Meeting a Tyrosine-Rich Loop: A Nanobody Against a DUF7661 Domain

A tyrosine stands at the center of this site, on a target loop that carries a second tyrosine close by in sequence. Each offers a broad aromatic face and one polar hydroxyl, so a binder can both cover it and hydrogen-bond to it. The target is a DUF7661 domain-containing protein from Gammaproteobacteria, and the binder is a nanobody, a single antibody domain. Structures and outcomes here are all a prediction model's reading of the interface, not laboratory measurements, and whether any of these designs really binds is unknown.

Target sequence: MRLFFNVFGNKMSVERKGEEWLLYQESDTSIRRRVYDIYIPSDIDCDQLAQYLADMYHENATERFSSVEKIKP

Starting nanobody sequence: QVKLQESGGGLVQPGGSLRLSCASSVPISDFIWMGWYRQAPGKQRELVAGISRGGSTYYADSVKGRFTISRDDAKNTVFLQMNSLTTEDTAVYYCNAREVIFDEYVAYWGQGTQVTVSS

This is the structural model for those sequences.
Amino acid sequence: MRLFFNVFGNKMSVERKGEEWLLYQESDTSIRRRVYDIYIPSDIDCDQLAQYLADMYHENATERFSSVEKIKP
Amino acid sequence: QVKLQESGGGLVQPGGSLRLSCASSVPISDFIWMGWYRQAPGKQRELVAGISRGGSTYYADSVKGRFTISRDDAKNTVFLQMNSLTTEDTAVYYCNAREVIFDEYVAYWGQGTQVTVSS
């Protein structure tokens, strides 16, 4: 299962693999890339992921994009 | 060989405070993430707080506003300041770190430090 988020203007996705959440940078024009700049503990439930990403990436907030929101694929 | 050593646990009365330390044998800048977990007898281990290499923090709802995680890269140490303690905070507290090696999140764990909140 993959969940998609608008992370302060960046489209990202999170995918469960075993005991881990895998984080990807999405692109409209190229293949998604695995990113490793934050770790998402397996304890973070699906409905907490938007808030967790907001906490971990809070310095990326801008006037135009001030929050992290779950979005459609 | 990565080694994490917790300290600062002990017995404290309700409403009291403790500061836990987790000293690393390697620079903590090597880890993408460090965190504190706790496990009470008969319960599952649970995430308490986490801190990224960049200093961003996460707190479980049960400790938000009472606990503060911080890091000191010069001392290779992560801290957990625990205020307004209740008996529900009684547990063994474990330090955890994650490092990216060959596209895997490799985990390192300390041996734990006991925190007991009791009148």

Residues are numbered sequentially along each chain. The central tyrosine is the target's Tyr39, and its neighbor is Tyr36. In the starting design, the binder's Trp33, Arg98 and Tyr105 meet Tyr39, while Ile32, Val100, Asp103 and Tyr105 meet Tyr36. Tyr58 and Ser56, in the second binding loop (CDR2), reach the target helix around Tyr52 and Met56, and Leu47, from the framework, covers Pro41 and Asp43. Glu104 of the binder sits near the target's Glu20, an unfavorable pairing of like charges. The starting design is the first lead, and each design below is compared with the lead of its moment.

The first design combines Thr57 to Tyr in CDR2 with Val100 to Ala in the third loop (CDR3). The way I see it, the pair is a predicted loss for binding, and the lead stays. Thr57 only grazes target Asp55 and Met56, and Tyr57 does no more. Val100 covers Tyr36, whereas Ala100 has no lasting contact, probably because its side chain is too small. Ile32 and Tyr105 also lose their hold on Tyr36.

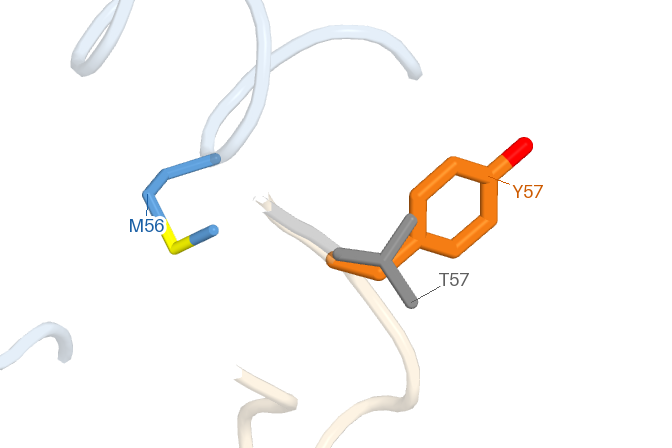
Thr57 to Tyr beside target Met56, with the old side chain in gray, the new one in orange and the target in blue. Only one of the repeated predictions is pictured each time, with dashes for its possible hydrogen bonds; the text follows the consensus of the predictions, so the two can differ.

Let's talk about Ile32 to Pro, in the first loop (CDR1), with Tyr58 to Glu in CDR2. Together they are predicted to hurt binding badly, and the lead stays. Ile32 had rested on target Tyr36, Asp37 and Ile38, and Tyr58 on Ile44 and Tyr52. The model cannot place the new side chains with confidence. One likely cost is the exchange of an aromatic ring for a charged carboxylate at 58.

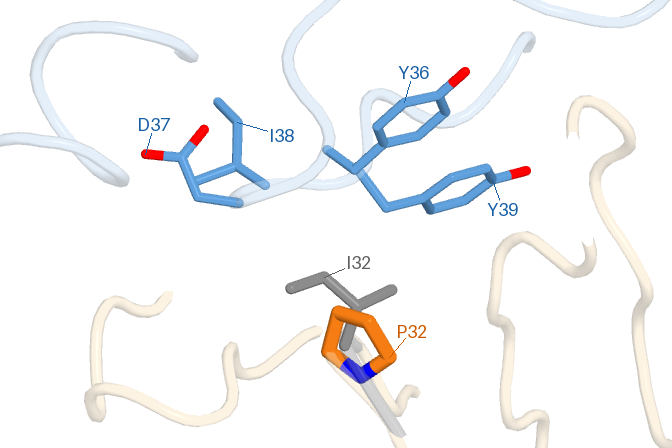
Ile32 to Pro, laid onto the earlier design's pose, near target Tyr36, Asp37, Ile38 and Tyr39.

Binder with Ser52 to Arg, Ser56 to Asp, Arg98 to Glu and Tyr105 to Lys: a far weaker predicted hit than the current lead, which is kept. Ser52 barely met Met56, but Ser56 hydrogen-bonded to that residue's backbone, Arg98 bonded to Tyr39, and Tyr105 covered both target tyrosines. None of the replacements has a reliable position. Arg98 to Glu reverses a charge near acidic target residues, which may contribute.

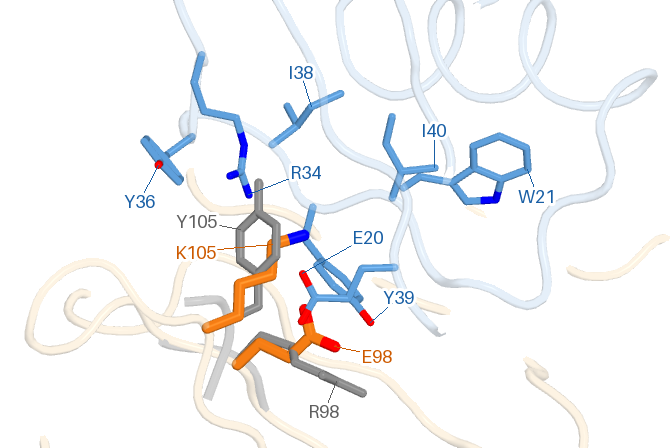
Tyr105 to Lys and Arg98 to Glu, laid onto the earlier design's pose, near target Glu20, Tyr36, Ile38 and Tyr39.

Another design carries Thr57 to Ile, Tyr58 to Lys, Arg98 to Gly and Tyr105 to Trp. With these four mutations, the overall complex is predicted to be much more loosely bound, and the lead is unchanged. Tyr58's cover over Ile44 and Tyr52 and Arg98's bond to Tyr39 can no longer be relied on, and the interface is too uncertain to show what Trp105 does. Gly98 has no side chain with which to replace arginine's contacts, a plausible part of the loss.

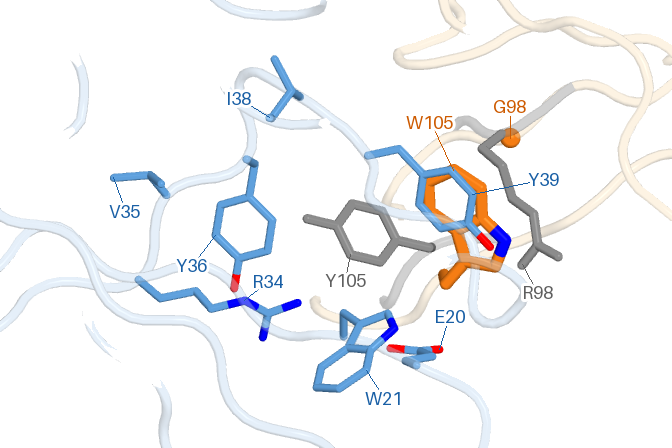
Tyr105 to Trp and Arg98 to Gly, laid onto the earlier design's pose, near target Glu20, Tyr36, Ile38 and Tyr39.

Ile32 to Leu, Thr57 to Ile, Tyr58 to Arg and Arg98 to Pro, taken together, are expected to weaken binding greatly, so the lead holds. The old contacts were Ile32 on the tyrosine loop, Tyr58 on Ile44 and Tyr52, and Arg98 on Tyr39; Thr57 gave little. No replacement is confidently placed. A charged Arg58 is probably a poor stand-in for an aromatic ring, though the four changes cannot be separated.

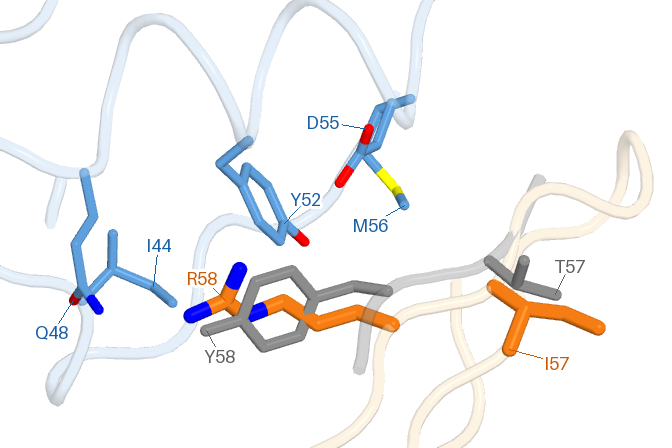
Tyr58 to Arg and Thr57 to Ile near target Ile44, Tyr52, Asp55 and Met56.

Next come Ser56 to Pro in CDR2 and Asp103 to Gly in CDR3. The way I see it, the pair is a predicted non-event for binding, and the lead is not replaced. Ser56 loses its hydrogen bond to the Met56 backbone, but Pro56 rests on Met56 and His58. Asp103 had bonded to Tyr36, which Gly103 only brushes. Trp33 also loses its bond to Tyr52. The contacts do not explain why so many losses cost so little.

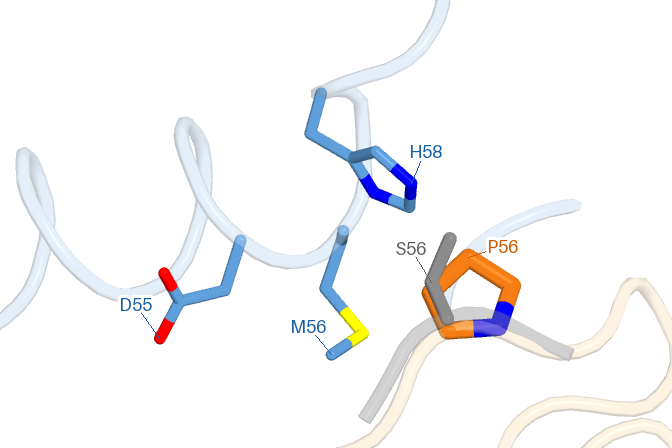
Ser56 to Pro near target Asp55, Met56 and His58.

Let's talk about Asp103 to Lys and Tyr105 to Val, both in CDR3. The pair is predicted to help binding, and this design becomes the current lead. Lys103 still covers Tyr36 and now bonds to it through its own backbone. Val105 keeps Tyr39 but gives up Tyr36 and the bond to the Ile38 backbone, while Ile32 shifts onto Tyr39. Replacing a negative charge with a positive one may suit a target surface that includes Glu19 and Glu20.

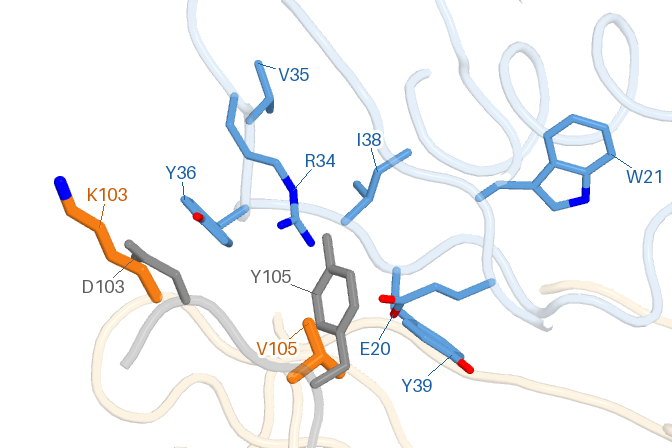
Tyr105 to Val and Asp103 to Lys near target Glu20, Tyr36, Ile38 and Tyr39.

Binder with Gly54 to His and Tyr58 to Trp, both in CDR2: a stronger predicted hit than the current lead, whose place it takes. Position 54 has no steady target contact before or after. Trp58 covers the same Ile44 and Tyr52 as Tyr58 did, and its larger aromatic surface may account for some of the gain, although the pair was not split.

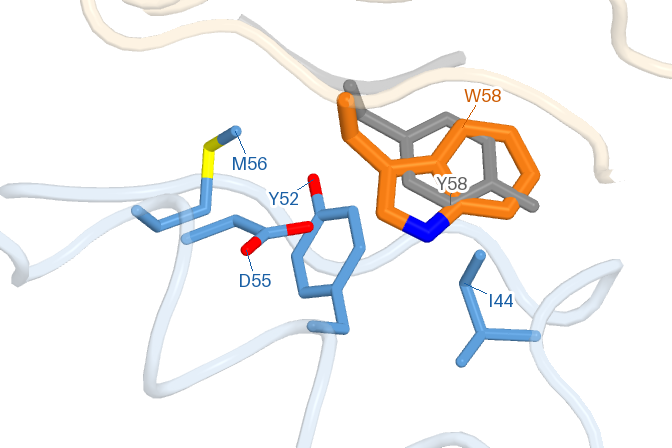
Tyr58 to Trp near target Ile44, Tyr52, Asp55 and Met56.

The following design changes Ile32 to Thr and Ser56 to Lys. With both, the overall complex is predicted to be far more loosely bound, and the lead stays. Ile32 had covered Tyr39, while Thr32 merely skims the loop from Tyr36 to Tyr39, perhaps because it is more polar. Ser56 had bonded to the Met56 backbone and to His58; Lys56 touches both residues without either bond.

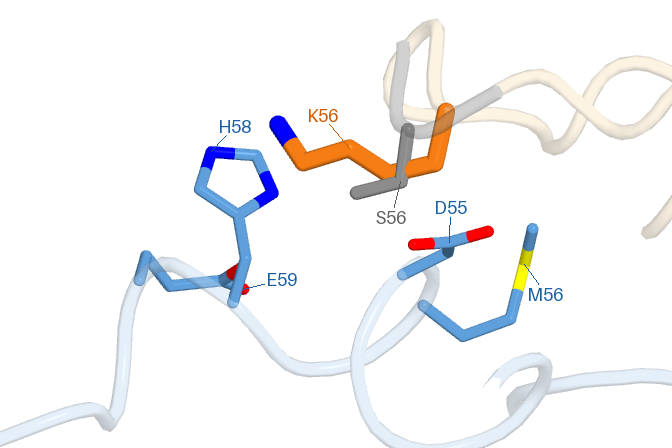
Ser56 to Lys near target Asp55, Met56, His58 and Glu59.

Ile32 to Lys, Ser52 to Glu, Ser56 to Asn and Val100 to Thr are together expected to weaken binding severely, leaving the lead in place. Lys32 keeps Tyr39 and bonds to the Tyr36 backbone, Glu52 gains Met56, and Asn56 preserves serine's bonds. Against that, Thr100 only skims Tyr36, and Lys103 loses its backbone bond there. These contacts do not account for so large a drop.

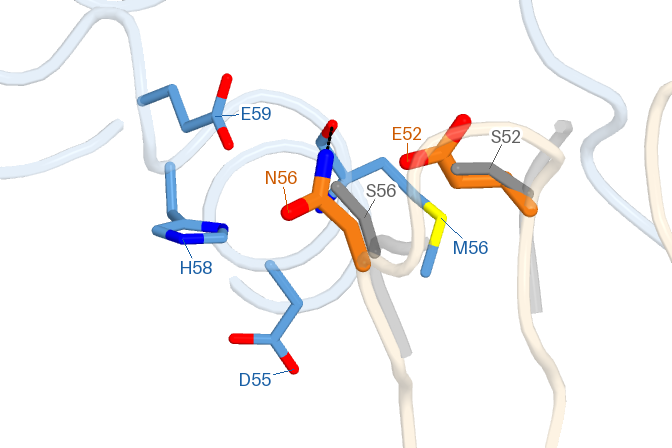
Ser56 to Asn and Ser52 to Glu near target Asp55, Met56, His58 and Glu59.

Phe102 to Ser and Ala107 to Lys, in CDR3, form the next pair. The way I see it, they are a predicted non-event for binding, so the lead is kept. Position 102 has no steady target contact either way. Ala107 only grazed Glu19, whereas Lys107 forms a salt bridge with it. That attraction may be offset by the water both charges give up.

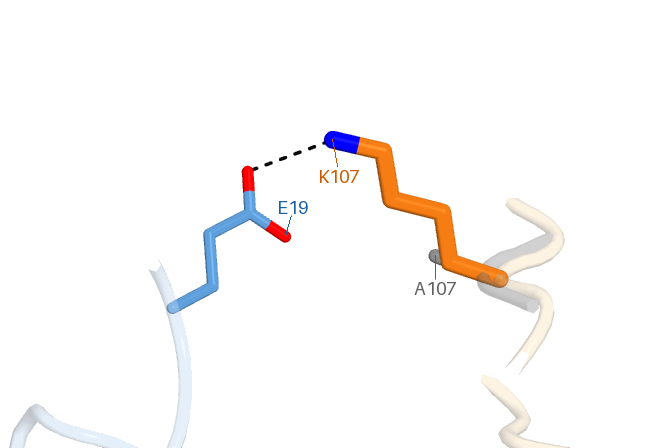
Ala107 to Lys near target Glu19.

Let's talk about Ile32 to Leu, Ser56 to Thr, Val100 to Thr and Val105 to Leu. This set is predicted to hurt binding, and the lead does not change. The mutated residues keep most of their contacts: Leu32 covers Asp37 and Tyr39, Thr100 bonds to the Tyr36 backbone, and Leu105 matches Val105 on Glu20 and Tyr39. Thr56, however, moves its bond from Met56 to the Asp55 backbone. Trp33 and Trp58 lose contacts with Tyr52, and Arg98 its bond to Tyr39, which may explain the loss.

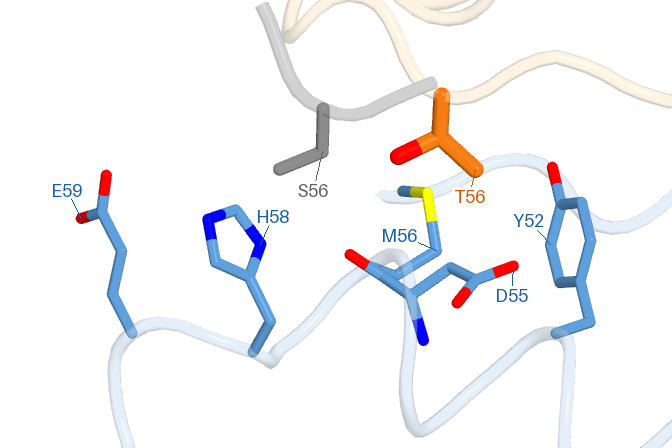
Ser56 to Thr near target Tyr52, Asp55, Met56, His58 and Glu59.

Binder with Trp33 to Phe, Arg98 to Val, Val105 to Tyr and Ala107 to Lys: a stronger predicted hit than the current lead, which it replaces. Phe33 still covers Tyr39 and Pro41 but drops the bond to Tyr52. Val98 keeps its cover on Tyr39 but loses arginine's bond there and its salt bridge with Glu19. Tyr105 adds a bond to Arg34. Lys107 now pairs with Glu20 and bonds to Tyr39, and this opposite-charge pairing may help make up for the lost arginine.

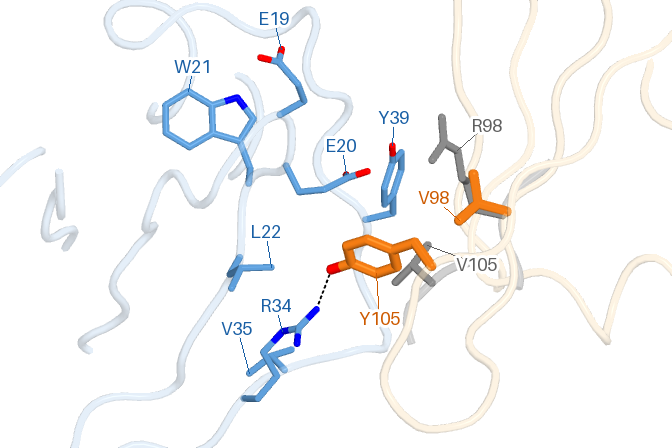
Val105 to Tyr and Arg98 to Val near target Glu19, Glu20, Arg34 and Tyr39.

One design takes Phe33 to Tyr, Ser52 to Gln, Thr57 to Val and Val100 to Ala. With them, the overall complex is predicted to be more loosely bound, and the lead remains. Tyr33 keeps phenylalanine's contacts, and Gln52 gains bonds to Tyr52 and the Tyr39 backbone. Val57 grazes the helix as threonine did. Ala100 only skims Tyr36, and its smaller side chain may be part of the cost.

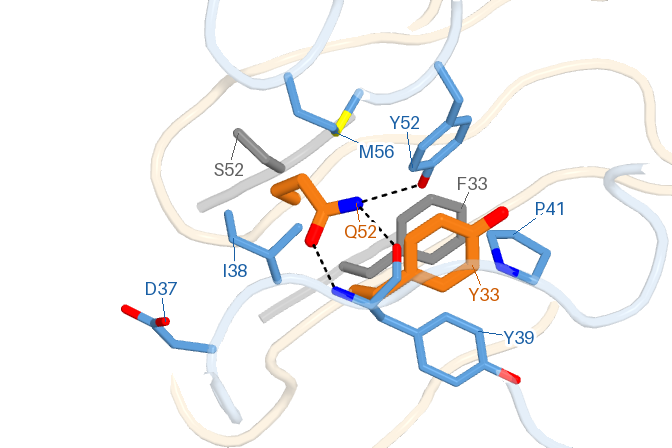
Ser52 to Gln and Phe33 to Tyr near target Ile38, Tyr39, Pro41, Tyr52 and Met56.

Phe33 to Val and Val98 to Leu are jointly expected to weaken binding by a wide margin, and the lead stands. Phe33 had covered Tyr39 and Pro41, and Val98 had covered Tyr39. Neither new side chain is confidently placed. The loss of the aromatic ring at 33 is a reasonable suspect, but Leu98 cannot be cleared.

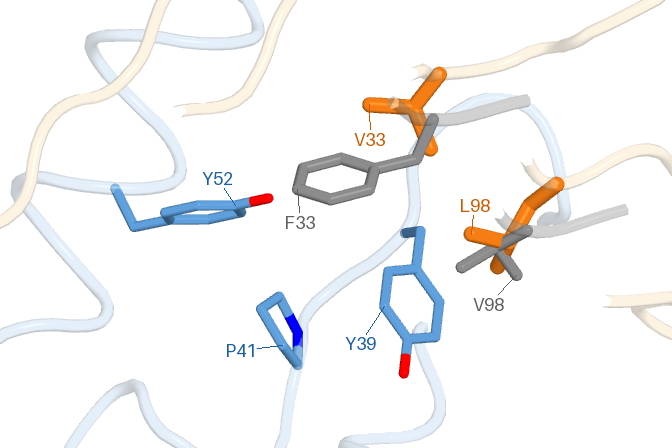
Phe33 to Val and Val98 to Leu near target Tyr39, Pro41 and Tyr52.

Lys103 to Glu and Tyr105 to His share the next design. The way I see it, the pair is a predicted loss for binding, and the lead is retained. Glu103 still covers Tyr36, and His105 bonds to Glu20 and the Tyr36 backbone but gives up Arg34. Elsewhere, Ser56 loses its bond to the Met56 backbone and Trp58 its contact with Asp55. A negative charge at 103 may fit this partly acidic surface poorly.

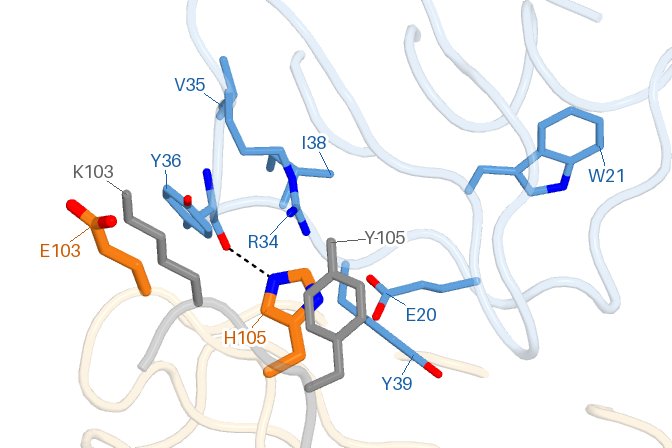
Tyr105 to His and Lys103 to Glu near target Glu20, Arg34, Tyr36 and Tyr39.

The best design overall is therefore the one that brought in Phe33, Val98, Tyr105 and Lys107, on top of His54, Trp58 and Lys103 from earlier leads. It is predicted to be far better than the starting design, with a confident modelled interface in which His54 also bonds to Asp37.

Final nanobody sequence: QVKLQESGGGLVQPGGSLRLSCASSVPISDFIFMGWYRQAPGKQRELVAGISRHGSTWYADSVKGRFTISRDDAKNTVFLQMNSLTTEDTAVYYCNAVEVIFKEYVKYWGQGTQVTVSS

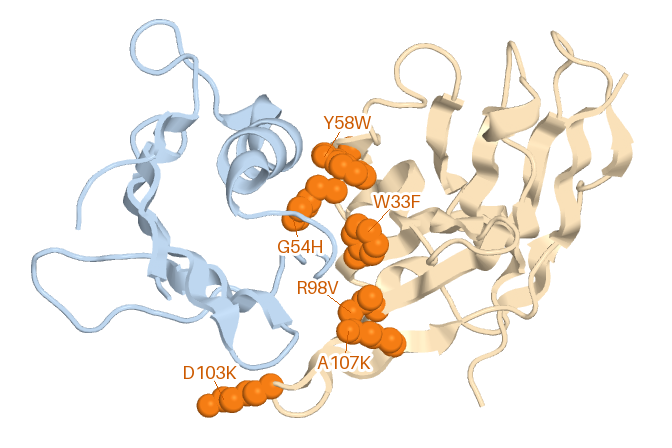
The whole final complex, with the target in pale blue, the binder in pale orange and the side chains that differ from the start as orange spheres.

What this target wants, as far as the predictions go, is a snug, largely apolar cover over Tyr36 and Tyr39, framed by a few well-placed polar contacts. They favor an aromatic residue at 33, with phenylalanine in the best design, and a large aromatic at 58, where Trp is in the best design and every charged replacement fell in a much weaker one. They favor keeping Ile32 and Val100, since every design that altered either was weaker, though always alongside other mutations. Val98 suits Tyr39 in the best design, while Glu, Gly, Pro and Leu there all came in far weaker combinations. Ser56 is best kept for its bond to the Met56 backbone, although proline was tolerated in one pair. Lysine at 103 and 107 looks suited to the acidic surface, but at 107 it brought no gain when paired only with Phe102 to Ser. Position 105 is less settled, as both Val and Tyr appear in improved designs. The predictions advise against charge at 58, negative charge at 103 and a shrunken side chain at 100. Because every design carried at least two mutations, these are leanings rather than proven single effects.